The target was the NifU-like iron-sulfur cluster biosynthesis protein of Desulfomonile tiedjei.

Target sequence: MSSDDAFDEVQDMILQDAAKVFSPRLIEFFLHPRNYGQLQEFNYYAAIEGSCGETVVIYILVYEGKVNRVGFVTDGCGPTMACVSAITCMAEGLPISEAAEIKAGDLIDYLGGLPEDKRDCAEVAVRALQTVLEKIG

Starting binder, a 65-residue minibinder: PRYRIEVEEVDGLARLRLYDEDGELLAVEDAEPHMPFLAAAKLALRYGKEVVIRPDGDYLEVDIQ

Here is the predicted structure of the unmutated complex.
């Protein structure tokens, strides 16, 4: 058995365990987070501390009243990573006023659901986005 | 309230100086130089729960809640 075969088997087991709890869309964002990292160019960035002491940082580039680019970093758990990555995707391309209206319920629906004990991850992601958007003006 | 962070490279580190609105120095911290914006955000988070930062030349304009 090659090392590639062993790696694939472990990855399959991890995906099967995650699928027992999380939606396919959340798992996709957890495995392949979009917009991770500091932007090369940004106007503002915001940071918040979540309820578990995790840090979420969002960098934003605004152009002509719209969210042009969003980047993020976090030391939070997998569900927090997925929530923040997903909300950056929801916000990109929107007018600032529309991005500011994204709520935790919208994010949870976008992800296809979220376990009750992980709903704080969605709230943290929403608050991080709202924090950076509230100071643009 | 409105704060300011100065970032200076000293001895291979990023030195962060946090000033309040009146120009009073509140904190000095050295951090790894490759992520000075993240280090600045973490320093500011010691003074509040939500931080917004705008780079402005050699300074970071910081709003802490």
């Amino acid at each position: 058995m090659s090392s590639d075969d062993a790696f694939d088997e472990v990855q399959d087991m991890i995906l099967q365990d995650a699928a027992k709890v999380f939606s396919p869309r959340l798992i996709e964002f957890f495995l392949h987070p979009r917009n991770y990292g500091q932007l090369q160019e940004f106007n503002y960035y915001a940071a918040i501390e979540g309820s578990c002491g995790e840090t979420v940082v969002i960098y934003i580039l605004v152009y002509e009243g719209k969210v042009n680019r969003v980047g993020f970093v976090t030391d939070g758990c997998g569900p927090t990573m997925a929530c923040v990555s997903a909300i950056t995707c929801m916000a990109e391309g929107l007018p600032i006023s529309e991005a500011a209206e994204i709520k935790a319920g919208d994010l949870i629906d976008y992800l296809g659901g979220l376990p009750e004990d992980k709903r704080d991850c969605a709230e943290v992601a929403v608050r991080a986005l709202q924090t950076v958007l509230e100071k643009i003006g | 309230p409105r704060y300011r962070i100065e970032v200076e490279e000293v001895d291979g580190l990023a030195r962060l100086r946090l000033y309040d609105e009146d120009g009073e120095l509140l904190a000095v911290e050295d951090a790894e130089p490759h992520m000075p914006f993240l280090a600045a955000a973490k320093l500011a988070l010691r003074y509040g729960k939500e931080v917004v930062i705008r780079p402005d030349g050699d300074y970071l304009e910081v709003d802490i809640q």

Every structure and binding outcome here came from computation rather than experiment.

## Step 1: Positions 41, 50 and 53

The binder's alanine 41 was changed to methionine, glutamate 50 to asparagine and isoleucine 53 to leucine. Ala41 had grazed the target's Tyr45 and Ala47, Glu50 had salt-bridged its Arg127, and Ile53 had met its Tyr45 through packing and a backbone hydrogen bond.

Relative to the parent sequence, this made a far poorer predicted binder. No reliable pose emerged, leaving the cause uncertain.

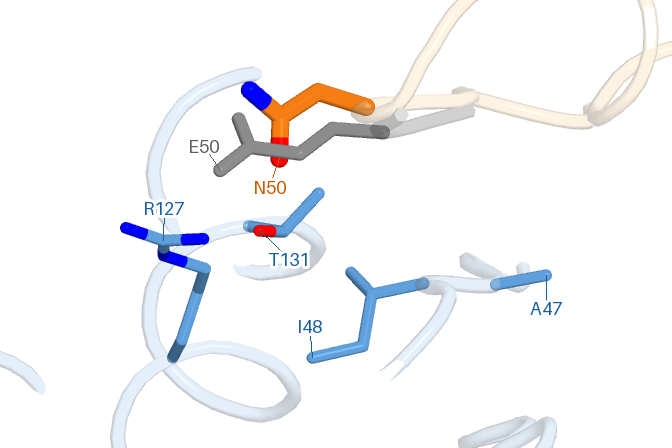
Glutamate 50 to asparagine, overlaid on the earlier pose near the target's Ile48 and Arg127, with the old side chain gray, the new orange and target residues blue. Throughout, dashed lines are the polar contacts of just the one model drawn; the text counts only contacts that most of the models share.

## Step 2: Positions 51 and 53

Valine 51 became isoleucine and isoleucine 53 became glutamate. These strand residues had made backbone hydrogen bonds with the target's Ala47 and Tyr45, respectively.

The variant was dropped, with much weaker predicted binding. It could not be placed confidently, perhaps because a carboxylate was a poor partner for the tyrosine ring.

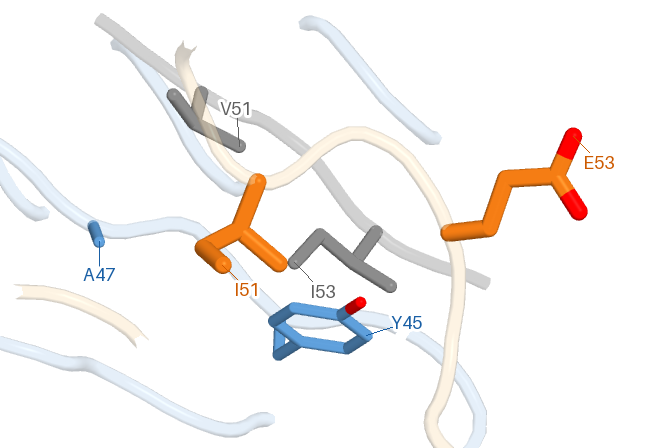
Valine 51 to isoleucine and isoleucine 53 to glutamate, beside the target's Tyr45 and Ala47.

## Step 3: Positions 37 and 38

In the binder's helix, phenylalanine 37 became threonine and leucine 38 became tryptophan. Phe37 had packed against the target's Phe42 and Tyr45, while Leu38 had only brushed its Val57, Tyr59 and Val73.

The verdict was improved predicted binding, and this became the parent sequence. Thr37 hydrogen-bonded to the target's Gln38 and Tyr59, and Trp38 spread across its Thr55, Val57, Val73, Thr74 and Asp75. The binder's Lys42 also gained a hydrogen bond to that Thr55. Both the polar contacts and the broad indole ring may have helped.

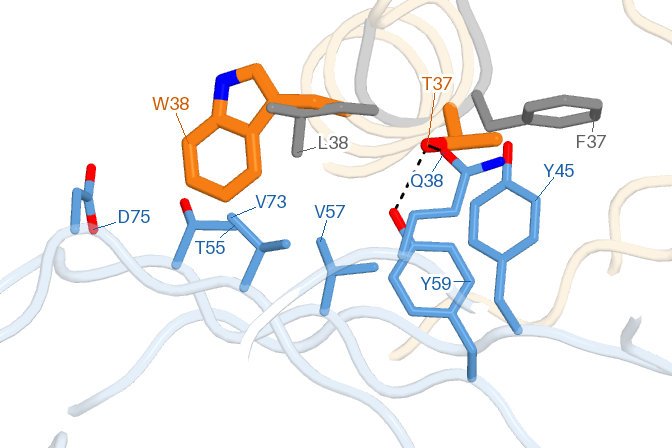
Phenylalanine 37 to threonine and leucine 38 to tryptophan, among the target's Gln38, Val57, Tyr59 and Val73.

## Step 4: Positions 38, 51 and 55

Tryptophan 38 became aspartate, valine 51 methionine and proline 55 leucine. Trp38 had covered the target's Val57 and Val73 patch, Val51 had paired with its Ala47, and Pro55 had rested on its Phe42.

These changes made a much poorer predicted binder than the parent, with no dependable pose. Aspartate plausibly left the valines uncovered and repelled the target's Asp75.

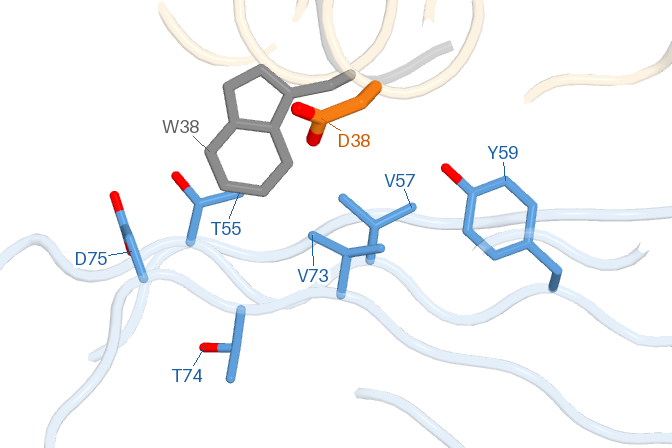
Tryptophan 38 to aspartate, near the target's Val57, Val73 and Asp75.

## Step 5: Positions 50, 53 and 63

Glutamate 50 became serine, isoleucine 53 phenylalanine and aspartate 63 tyrosine. Glu50 had bridged to the target's Arg127 but also lay near its like-charged Glu134. Ile53 had packed on the target's Tyr45, and Asp63 had no stable contact in this parent.

The variant was kept as the new parent, being predicted to bind better. Ser50 made only light contact, Phe53 retained the interactions with the target's Tyr45, and Tyr63 lay against its Lys135. The binder's Gln65 gained a hydrogen bond to the target's Glu134. Aromatic packing and relief of repulsion may have outweighed the lost salt bridge.

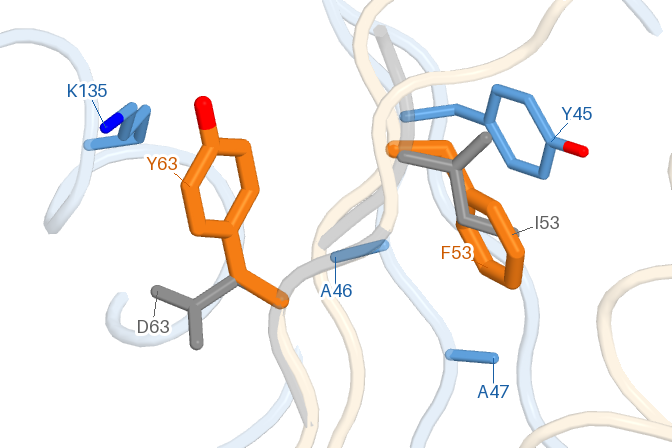
Isoleucine 53 to phenylalanine and aspartate 63 to tyrosine, with the target's Tyr45 and Lys135.

## Step 6: Positions 38, 53 and 63

Tryptophan 38 became tyrosine, phenylalanine 53 threonine and tyrosine 63 phenylalanine. The old residues had packed on the target's valine patch, Tyr45 and Lys135, respectively.

The verdict was sharply reduced predicted binding. Thr53 and Phe63 kept their partners, but Tyr38 no longer reached the target's Thr74 or Asp75. The binder's Lys42 traded its hydrogen bond for a salt bridge with that aspartate, and Lys49 lost its backbone bond to the target's Glu49. Smaller side chains may have loosened the fit.

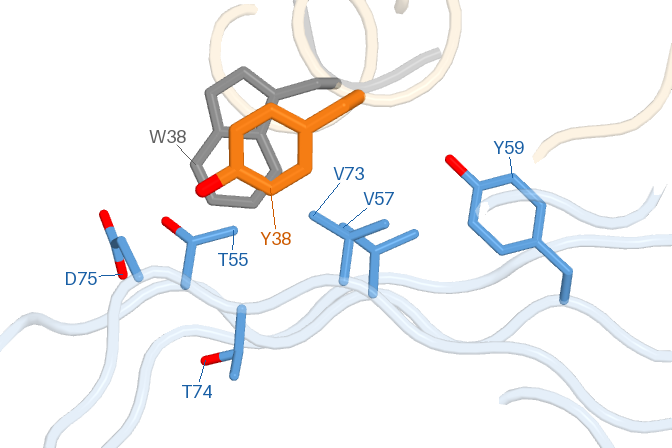
Tryptophan 38 to tyrosine, with the target's Val57, Val73, Thr74 and Asp75.

## Step 7: Positions 45, 54 and 63

Leucine 45 became lysine, arginine 54 methionine and tyrosine 63 valine. Leu45 had packed against the target's Ala47 and Ile48, Arg54 against its Tyr44, and Tyr63 against its Lys135.

Compared with the parent, this gave a far poorer predicted binder, whose pose was unresolved. Placing a charge against nonpolar residues was one possible cost.

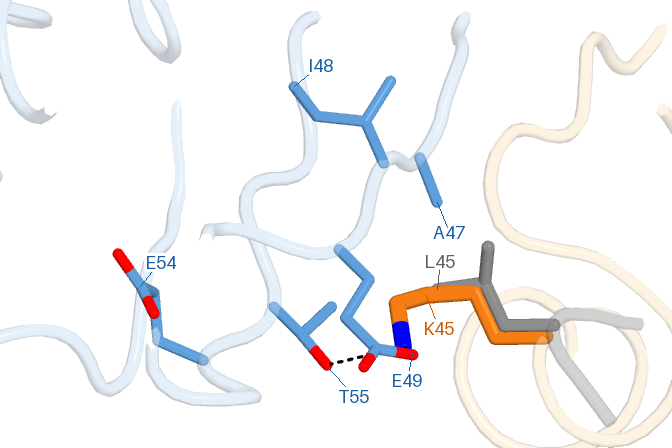
Leucine 45 to lysine, near the target's Ala47, Ile48 and Glu49.

## Step 8: Positions 38 and 65

Tryptophan 38 became glutamine and glutamine 65 became arginine. Trp38 had spanned the target's valine patch, and Gln65 had hydrogen-bonded to its Glu134.

The variant was set aside, as it was predicted to bind worse. Arg65 formed a salt bridge with the target's Glu134, but Gln38 packed only on its Val73, and the binder's Lys42 lost hold of the target's Thr55. The new ion pair apparently could not replace the ring's coverage.

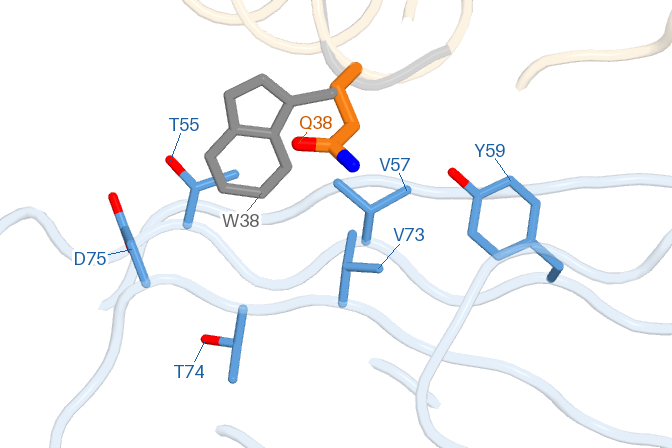
Tryptophan 38 to glutamine, with the target's Thr55, Val57 and Val73.

## Step 9: Positions 52, 53 and 63

Valine 52 and phenylalanine 53 both became leucine, and tyrosine 63 became asparagine. Val52 had packed on the target's Thr131 and Lys135, Phe53 on its Tyr45, and Tyr63 also on its Lys135.

The verdict was greatly reduced predicted binding. The pose shifted, and none of the new residues held a lasting contact. Nonpolar character alone seemed insufficient along this strand, although Asn63 may have shared the blame.

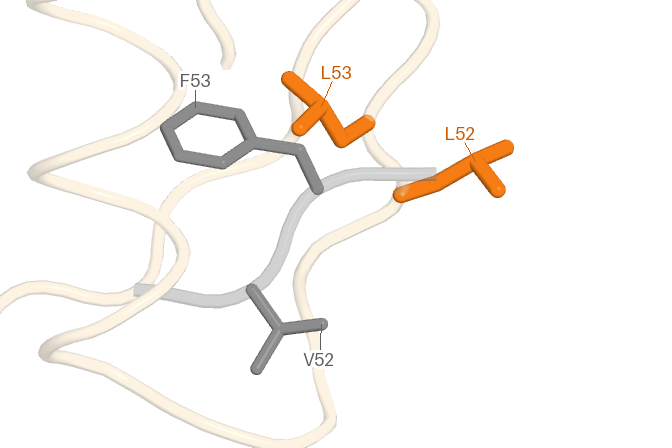
Valine 52 and phenylalanine 53 to leucine, with the old binder overlaid on the new pose.

## Step 10: Positions 36, 54 and 61

Proline 36 became lysine, arginine 54 leucine and glutamate 61 aspartate. Only Arg54 had made steady contact, with the target's Tyr44.

Relative to the parent, these changes made a better predicted binder, and all were carried forward. Leu54 packed on both the target's Tyr44 and Lys135, while Lys36 and Asp61 made no steady contact. The binder's Lys49 gained a salt bridge to the target's Glu49, though Gln65 lost its hydrogen bond. Leucine may have suited the neighboring lysine better than a positive arginine did, but its effect was not isolated.

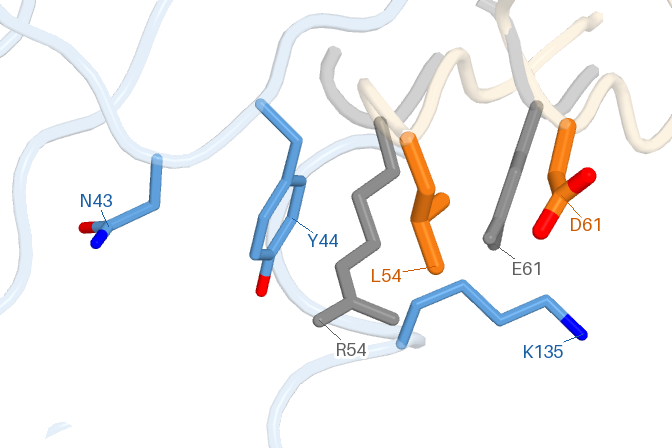
Arginine 54 to leucine and glutamate 61 to aspartate, with the target's Tyr44 and Lys135.

## Step 11: Positions 41, 52 and 54

Alanine 41 became valine, valine 52 leucine and leucine 54 tryptophan. Ala41 had skimmed the target's Ala47 and Val57, Val52 had packed on its Thr131 and Lys135, and Leu54 on its Tyr44 and Lys135.

The variant was discarded, with far weaker predicted binding and no trustworthy pose. Every change added bulk, which suggested crowding.

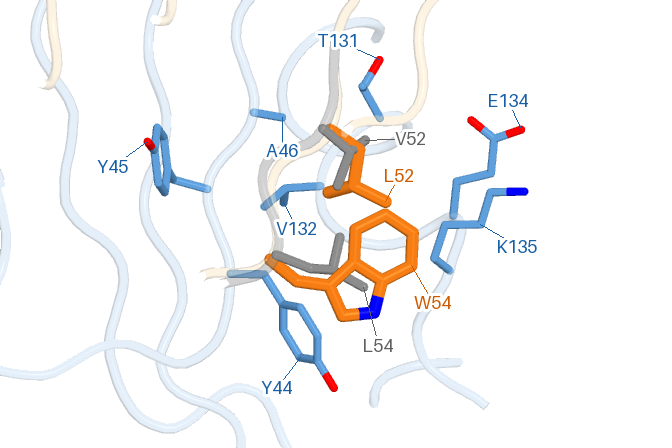
Valine 52 to leucine and leucine 54 to tryptophan, near the target's Tyr44, Thr131 and Lys135.

## Step 12: Positions 45 and 53

Leucine 45 and phenylalanine 53 both became valine. Leu45 had lain against the target's Ala47 and Ile48, and Phe53 against its Tyr45.

The verdict was a large fall in predicted binding. Both valines kept those partners, so the contacts explained little, although the binder's Leu60 left the target's Tyr45. Shorter side chains may have packed less fully.

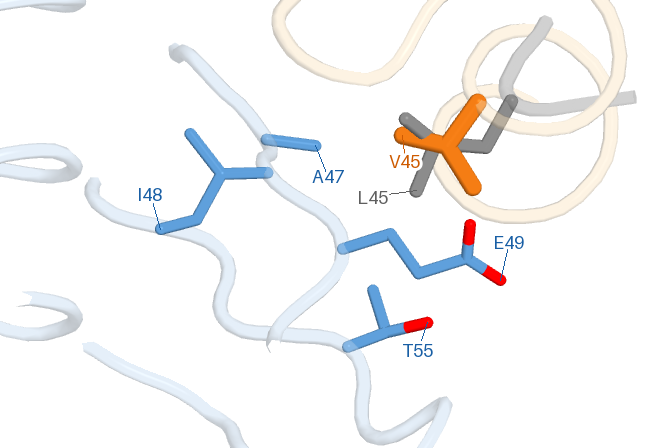
Leucine 45 to valine, beside the target's Ala47 and Ile48.

## Step 13: Positions 38 and 49

Tryptophan 38 became tyrosine and lysine 49 became arginine. Trp38 had covered the target's valine patch, while Lys49 had backbone bonds to its Glu49 and Arg127 and a salt bridge with that glutamate.

This pair made a poorer predicted binder than the parent. Tyr38 hydrogen-bonded to the target's Asp75 but lost its Thr55 and Thr74. Arg49 lost the salt bridge and lay near the target's positive Arg127. Reduced packing and repulsion could both have contributed.

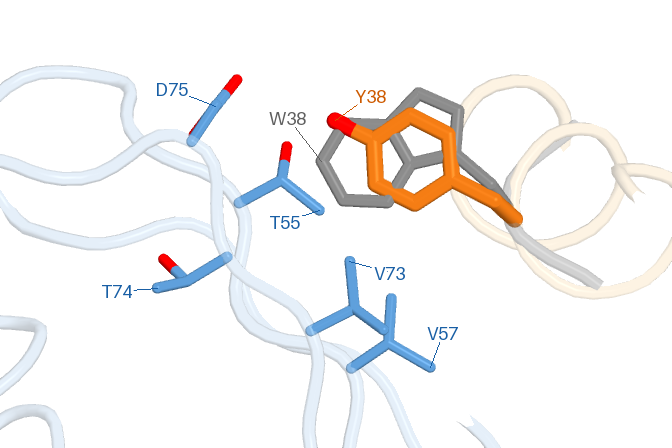
Tryptophan 38 to tyrosine, with the target's Thr55, Val57, Val73 and Asp75.

## Step 14: Positions 41, 54 and 65

Alanine 41 became valine, leucine 54 isoleucine and glutamine 65 tyrosine. Ala41 had lightly touched the target's Ala47 and Val57, Leu54 had packed on its Tyr44 and Lys135, and Gln65 had grazed its Glu134.

The variant was dropped, being predicted to bind much worse. Val41 packed on the target's Ala47 and Val57, and Tyr65 engaged its Lys135, which Ile54 no longer reached. The binder's Thr37, Trp38 and Lys42 each lost a contact, suggesting that Val41 had propped the helix away.

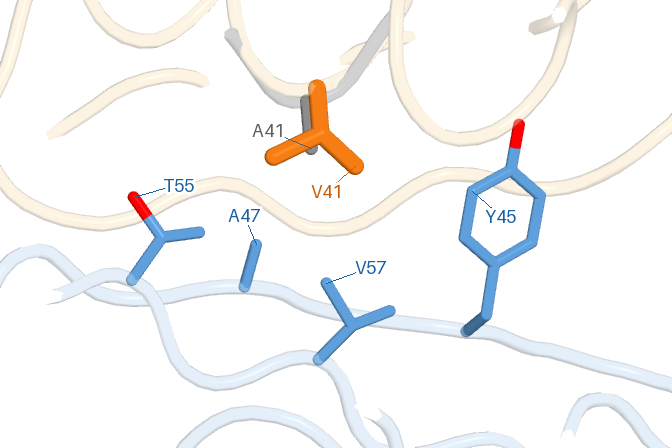
Alanine 41 to valine, facing the target's Ala47 and Val57.

## Step 15: Positions 60 and 63

Leucine 60 became isoleucine and tyrosine 63 became asparagine. They had packed on the target's Tyr45 and Lys135, respectively.

The verdict was much reduced predicted binding. Neither replacement stayed in contact, probably because altered branching and a shorter side chain limited their reach.

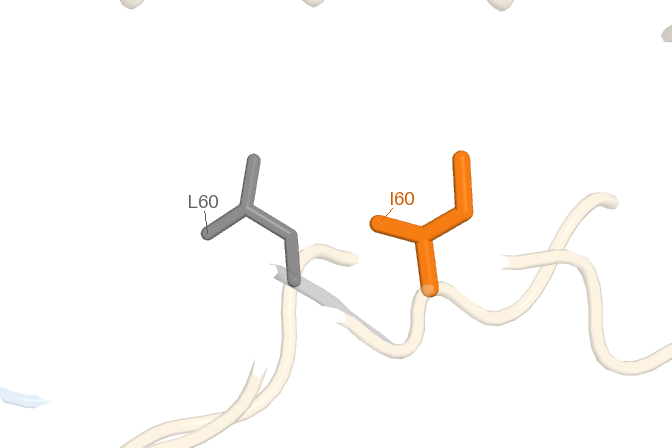
Leucine 60 to isoleucine, with the old binder overlaid on the new pose.

## Step 16: Positions 40, 51 and 55

Alanine 40 became threonine, valine 51 phenylalanine and proline 55 glutamate. Ala40 had brushed the target's Tyr45 and Pro55 its Asn43, while Val51 had packed and backbone-paired with its Ala47.

Against the parent, this gave a far poorer predicted binder, without a credible pose. Added bulk may have obstructed the strand pairing.

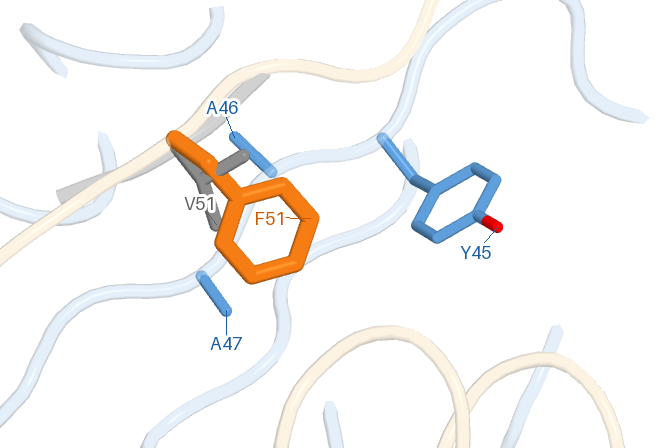
Valine 51 to phenylalanine, near the target's Tyr45, Ala46 and Ala47.

## What the predictions favored

The best design came from step 10 and retained the changes from steps 3 and 5. It was predicted to bind far better than the starting binder, through a confidently modelled interface.

Final sequence: PRYRIEVEEVDGLARLRLYDEDGELLAVEDAEPHMKTWAAAKLALRYGKSVVFLPDGDYLDVYIQ

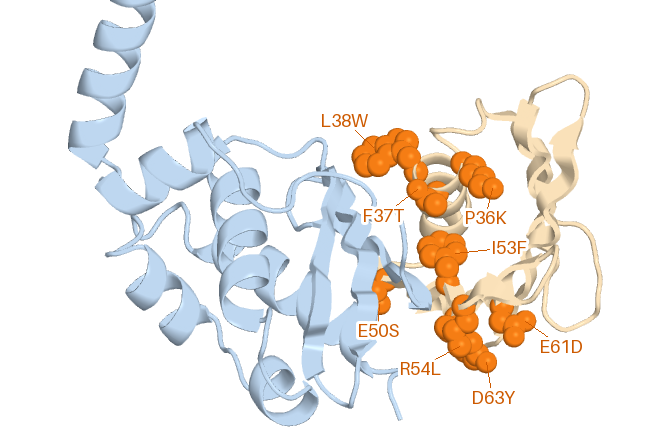
The final complex, with the target pale blue, the binder pale orange and side chains that differ from the start as orange spheres.

Because changes always came in groups, the preferences at individual positions remained inferences. The predictions favored a binder strand pairing through Lys49, Val51 and Phe53 with the target's Glu49, Ala47 and Tyr45. Aromatic Phe53 and nonpolar Leu60 packed on that tyrosine, while compact Val52, nonpolar Leu54 and aromatic Tyr63 surrounded the target's Lys135.

On the binder's helix, they favored a small hydrogen-bonding residue at 37, a broad tryptophan at 38 over the target's Val57 and Val73, Lys42 reaching its Thr55, and leucine at 45 against its Ala47 and Ile48. They disfavored variants with smaller side chains at binder positions 38, 53 or 63, extra bulk at 40, 41, 51 or 52, or charges against nonpolar surfaces. Across these designs, well-fitted packing appeared to matter more than an added salt bridge.